# A nanobody against a legume cysteine proteinase inhibitor

The target was a cysteine proteinase inhibitor from the legume family, Fabaceae. The site joined a valine- and serine-bearing loop to a tryptophan-bearing turn and its flanking strands.

Target sequence: MAALGGFTDITGAQNSIDIENLARFAVDEHNKKENAVLEFVRVISAKKQVVSGTLYYITLEANDGVTKKVYETKVLEKPWLNIKEVQEFKPITVAVNPLSVTV

Starting nanobody: QVQLVETGGGLVQAGGSLRLSCAASGNTLSLYDMGWFRQAPGKQRELVAAITTRGSIGYADSVKGRFTISRDNTKGSVYLQMNSLKPEDTAVYYCAALRATGDPNPEMYWGRGTQVTVSS

Backbone model:
């Protein structure tokens, strides 16, 4: 049984104000930490993992000042401590189309 | 097992300051999120401030801008600097340690508490 520590997809994450708020928090924290200028665009998907708190894995789109790019972020929330903590924020390496042969 | 000892409580005039200290014995503090909670007579124990192993900090709305939590893992201590104290801050203040890893129902360890009394 993998229920403890297992991942749960968040249905409708792309339309959830709660997930959007976490995603915006992560973009803002990333900008402060890295002196970046990302503009949040949208949530693509999310999943969560119950730990000591809730660990959200959010896939989001943000504009880096040039183009829209996709990012993955881990946000730990502990509401009883009034804590949100970005544990990871990274760009996703966009998959090239390895099966497409074009010239 | 973690034992926690709070010091620094006492009687202080409104507008004054106190610094609470919490010393952990027997184990390293670096494995624990740390917090200060308080309980006034007839009320439930409430969060005052917390600090994670990564240094993220949370405050109760009623103390933001007045209280500052910090930790010194080298000394095994957690501190609460309390400024601009109000009579409403009168309570027993408890230090708490919460294991920071993986477990959805982690054990909490509590100190015995230290009394803070703010006179008007």

All structures and binding outcomes here came from computation, not measurement. Numbering runs sequentially along each chain, without an antibody scheme. Substituted residues are always the binder's, and the partners they touched are the target's.

## Target K78 and the stretch from L81 to E85

The first variant combined D33N in CDR1 with L98M and G102L in CDR3. D33 had formed a salt bridge with target K78, L98 had grazed W80, and G102 had brushed V50 to S52. The starting design was predicted to remain the better binder. The variant had no reliable pose, perhaps partly because neutral asparagine cannot keep a salt bridge.

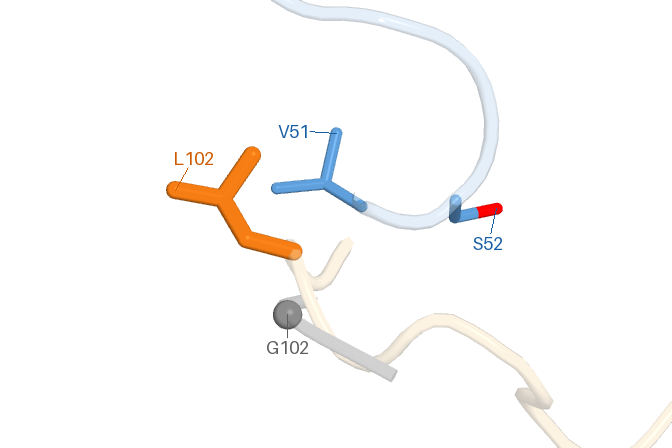
G102L near target V51 and S52, with the old side chain gray, the new one orange and target residues blue. Each close-up shows one of several predicted models, with close polar atoms joined by dashes; the text follows the consensus of the predictions, so the two can differ.

Next came I57T and G58Y in CDR2, with P106D in CDR3. I57 and G58 had lightly touched target N82 and I83, G58 also reaching L81, while P106 had rested on S52. With these applied, predicted contact weakened greatly. No placement was convincing; tyrosine may have been too large for the space at 58.

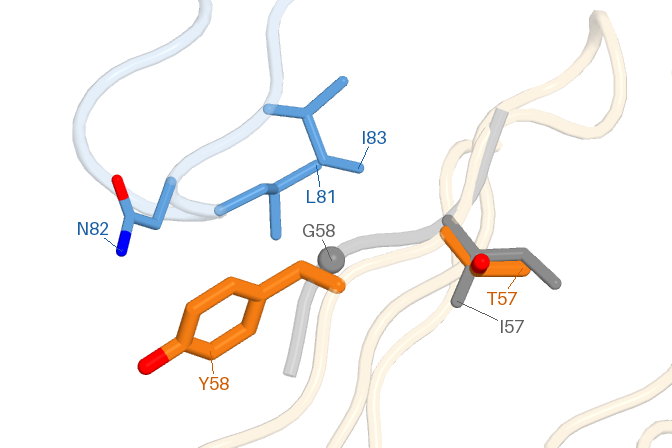
G58Y and I57T beside target L81, N82 and I83.

CDR2 was then altered by S56P, G58S and Y59G. S56 had hydrogen-bonded to target E85, G58 had skimmed L81 to I83, and Y59 had made a backbone hydrogen bond to N82. The modelled grip loosened sharply, leaving the pose uncertain. Proline removes the hydroxyl at 56, and a flexible glycine could have unsettled the strand.

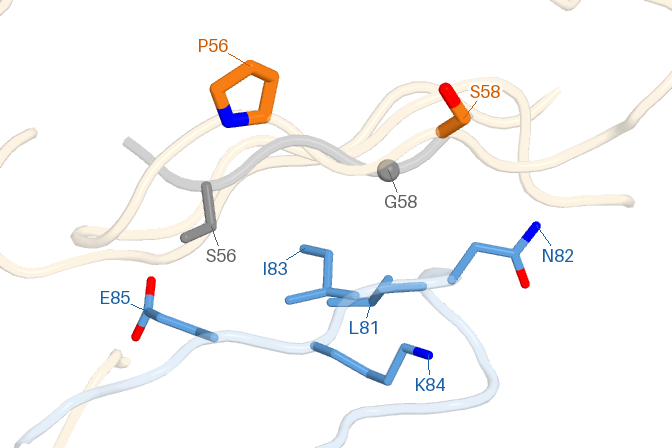
S56P and G58S laid onto the earlier pose, near target L81 to E85.

## The CDR3 tip and the CDR2 turn

G58S returned alongside D103N and P104W. G58 had lain near target L81 to I83, D103 had grazed V51 and S52, and P104 had packed against L4. This variant was predicted to bind less strongly, and it found no dependable pose. Trading a rigid proline for bulky tryptophan may have reshaped CDR3.

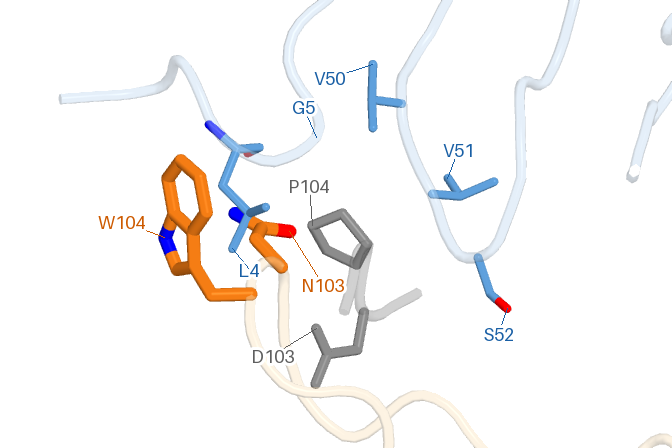
P104W and D103N laid onto the earlier pose, near target L4, V50, V51 and S52.

R54H, S56Y and D103S followed. R54 had leaned on target E85 and Q87 and hydrogen-bonded to the Q87 backbone, S56 had bonded to E85, and D103 had brushed V51 and S52. As I read the prediction, this was a loss for binding. The pose was unresolved, possibly because histidine lacks arginine's reach and tyrosine puts its hydroxyl much farther out than serine does.

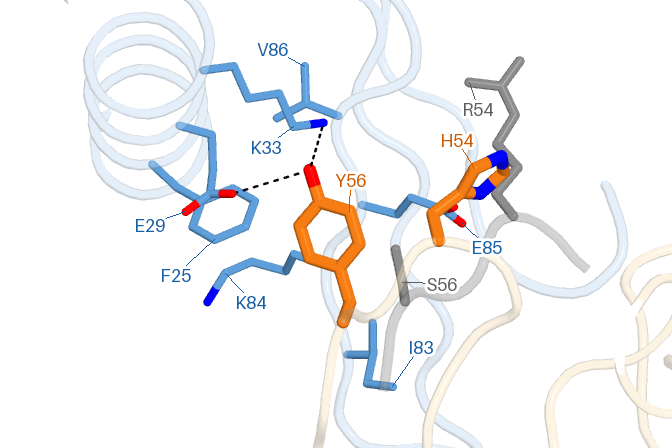
S56Y and R54H near target I83, K84, E85 and V86.

A96M, T101G and G102E all fell in CDR3. Neither A96 nor T101 had held a steady contact, and G102 had only skimmed target V50 to S52. The variant was predicted to outperform the starting design, so it became the running best. E102 packed against target V51 and L55, G101 grazed V51, and M96 grazed L81, which binder F37 now also packed against. Glutamate's methylene groups may have supplied nonpolar surface that glycine lacked, though the three substitutions were not tested separately.

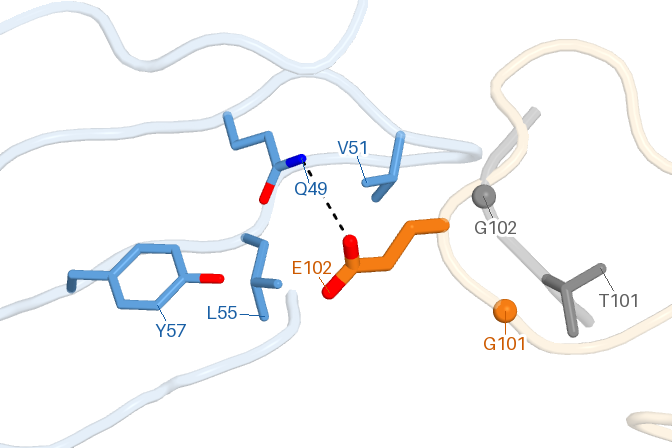
G102E and T101G near target Q49, V51, L55 and Y57.

On that background came S56G, G58T and Y59D, replacing the hydrogen-bond donor to target E85, the glycine beside L81 to I83, and the tyrosine whose backbone met N82. Computed contact became much weaker, with no trustworthy pose. Losing the serine hydroxyl and adding an acid to this strand were both plausible costs.

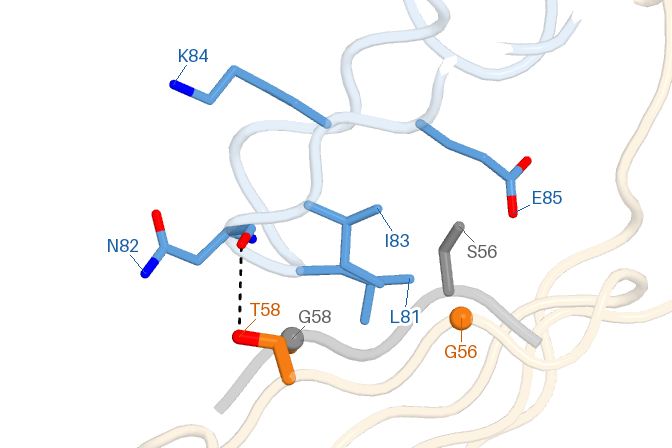
G58T and S56G beside target L81 to E85.

## The contacts with target E85, V51 and W80

The running best was next altered by T52F, Y59T and E102Y. Binder T52 had packed on target I83 and E85 and hydrogen-bonded to E85, Y59 had bonded to N82 through its backbone, and E102 had covered V51 and L55. The predicted hold slackened greatly. No pose stood out, and phenylalanine at 52 would add bulk while removing a hydrogen bond.

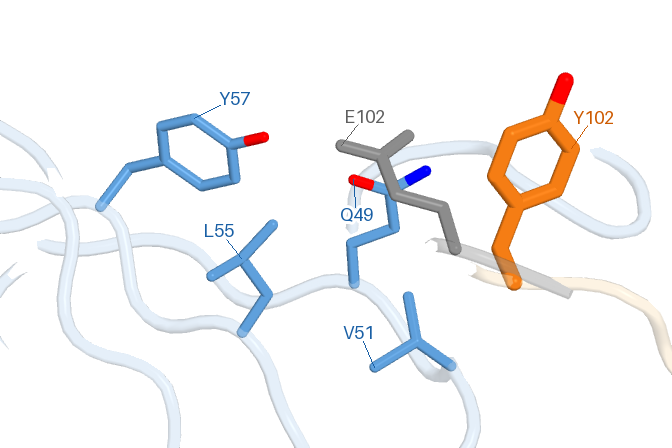
E102Y laid onto the earlier pose, near target Q49, V51, L55 and Y57.

R54S, G58L and E102S changed the arginine on target E85 and Q87, the glycine near L81 to I83, and the glutamate on V51 and L55. The model had this variant binding far less strongly and could not place it reliably. Two long side chains had become short ones, probably giving up packing on both sides of the site.

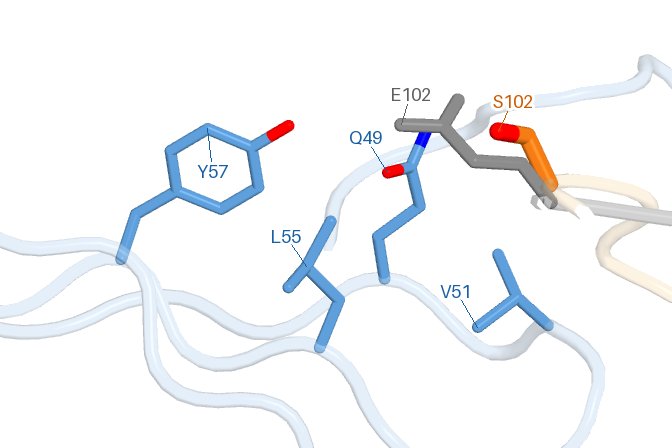
E102S near target Q49, V51, L55 and Y57.

Then came G58N, L98R and D103L. G58 had only grazed target L81 to I83, L98 by now packed on W80, and D103 had lightly touched V51 and S52. I read the prediction as a large gain for binding, and this became the running best. N58 hydrogen-bonded to the target L81 backbone and packed on N82 and I83. R98 kept the W80 contact, and L103 paired backbone to backbone with S52.

Elsewhere, binder D33 gained packing on K78 and L81, and S56 on I83. Binder F37 left L81, L47 left N82, and R54 lost its bond to the Q87 backbone. Asparagine's short amide plausibly suited an exposed target backbone, but the credit belonged to the three substitutions together.

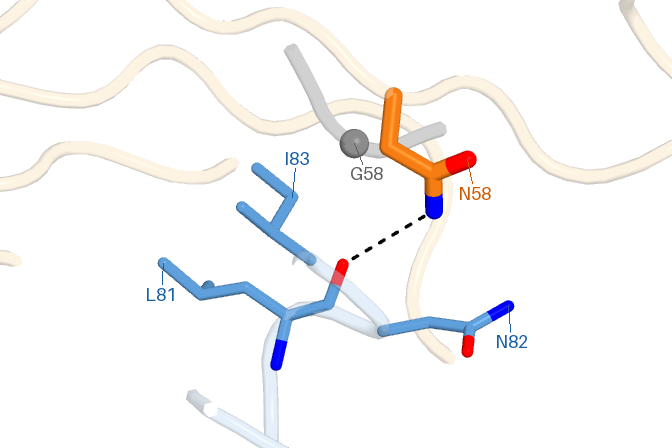
G58N beside target L81, N82 and I83.

R54Y, R99S and P104N were tried on this design. R54 had packed on target E85 and Q87, R99 had made a backbone hydrogen bond with S52, and P104 now sat against V50. The running best was predicted to be by far the better binder. The variant lacked a credible pose, perhaps from losing a positive charge near E85 and the proline's restraint on CDR3.

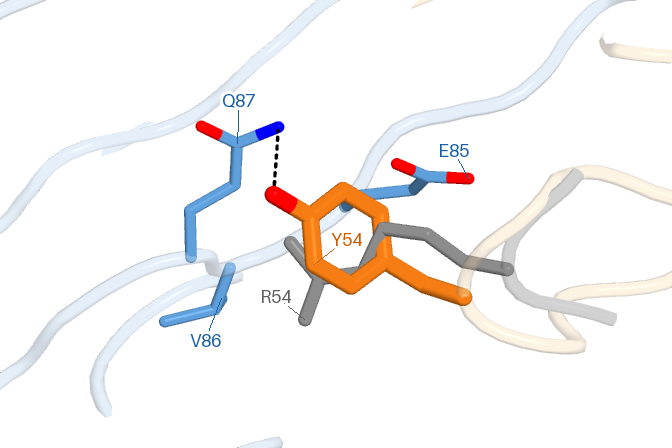
R54Y near target E85, V86 and Q87.

## The span from target S52 to Q87

T52S, R98H and G101S came next. Binder T52 had contacted target I83 and E85, R98 had lain on W80, and G101 had paired with the backbone of target S52. Predicted contact fell off steeply, and the pose became uncertain. Serine keeps threonine's hydroxyl but drops a methyl that may have aided packing, and the loop may have needed glycine's freedom at 101.

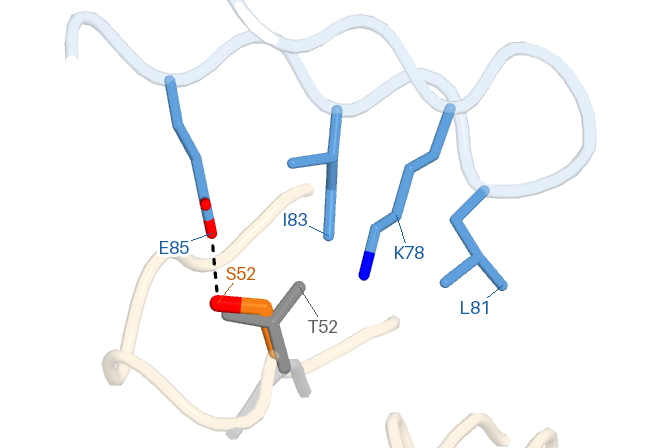
T52S among target K78, L81, I83 and E85.

T52I, N58Q and R98Y altered the threonine bonded to target E85, the asparagine bonded to the L81 backbone, and the arginine on W80. The modelled grip was much looser, without a settled pose. Isoleucine has no hydroxyl to offer E85, and glutamine's extra carbon could have carried the amide past its partner.

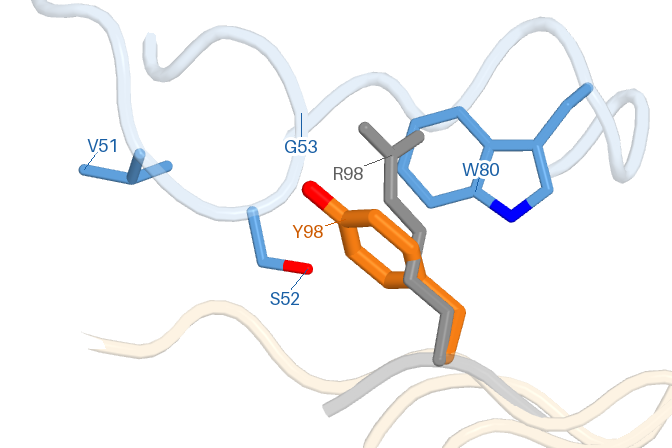
R98Y laid onto the earlier pose, near target V51, S52, G53 and W80.

D33N reappeared with R54T and S56M. D33 had salt-bridged to target K78 and packed on L81, R54 had rested on E85 and Q87, and S56 had touched I83 and hydrogen-bonded to E85. This variant was expected to bind far less strongly. Its placement was unreliable, consistent with weakened pairing at both K78 and E85.

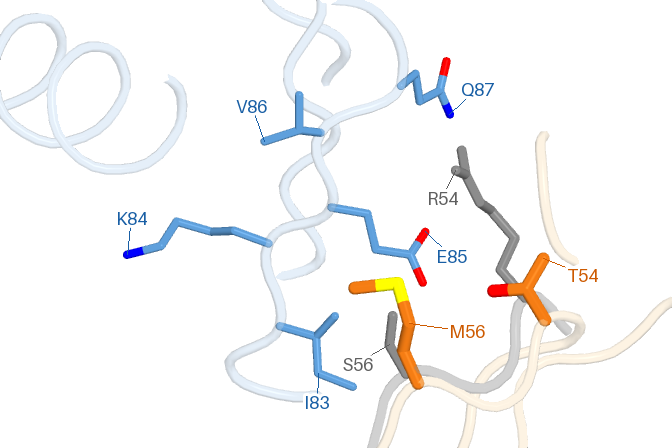
S56M and R54T laid onto the earlier pose, near target I83 to Q87.

I57V, P104K and N105D changed a light touch on target I83, the packing on V50, and a residue whose backbone paired with V51. To my eye, the computed result was a loss for binding. The new residues kept all of those contacts, so the contacts did not explain the drop.

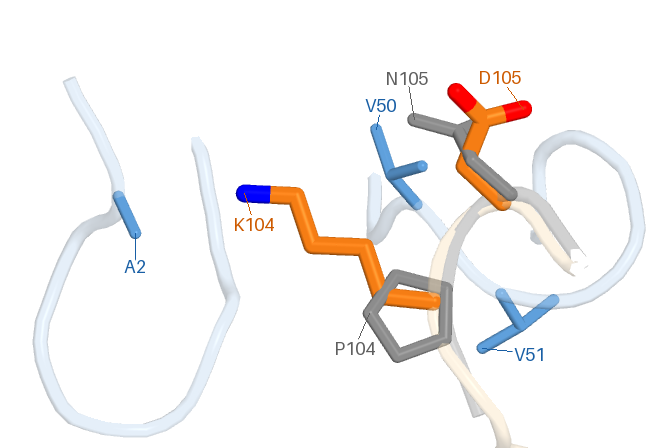
P104K and N105D near target A2, V50 and V51.

A50T, N58D and A100L were also tried together. Binder A50 had packed on target L81, N58 had bonded to that residue's backbone, and A100 had grazed S52 and K78. The running best was predicted to bind much better, and the variant had no secure pose. Aspartate cannot donate a hydrogen bond as asparagine does, and threonine may have crowded L81.

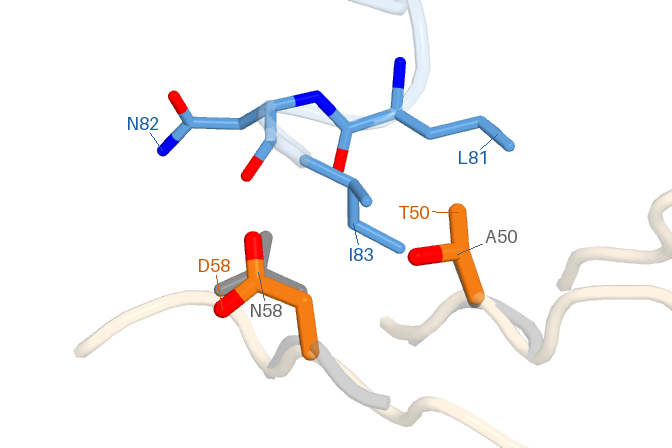
N58D and A50T laid onto the earlier pose, near target L81, N82 and I83.

## The whole interface

The overall best carried A96M, T101G and G102E, plus G58N, L98R and D103L. It was predicted to bind far better than the start, with a confidently modelled interface.

Final nanobody: QVQLVETGGGLVQAGGSLRLSCAASGNTLSLYDMGWFRQAPGKQRELVAAITTRGSINYADSVKGRFTISRDNTKGSVYLQMNSLKPEDTAVYYCMARRAGELPNPEMYWGRGTQVTVSS

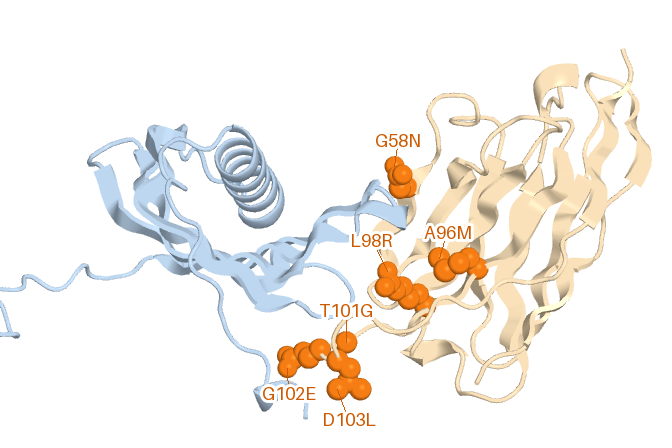
The final complex, with the target pale blue, the binder pale orange and the changed side chains as orange spheres.

Because substitutions always came in groups, the preferences at single positions are inferences. The predictions favored an acid at binder 33 for target K78, small hydroxyl side chains at 52 and 56 for E85, and a long arginine at 54 across E85 and Q87. Target L81 was met by binder L47, a small A50, and the amide of N58 at its backbone.

In CDR3, they favored long side chains, R98 and M108, against target W80. Binder R99, G101, L103 and N105 made backbone hydrogen bonds with the target's V51 and S52, while P104 and P106 packed on that same loop. The changes to avoid, as predicted, were neutralizing D33, replacing T52, R54 or S56, putting bulk or an acid at 58, and disturbing G101 or the CDR3 prolines.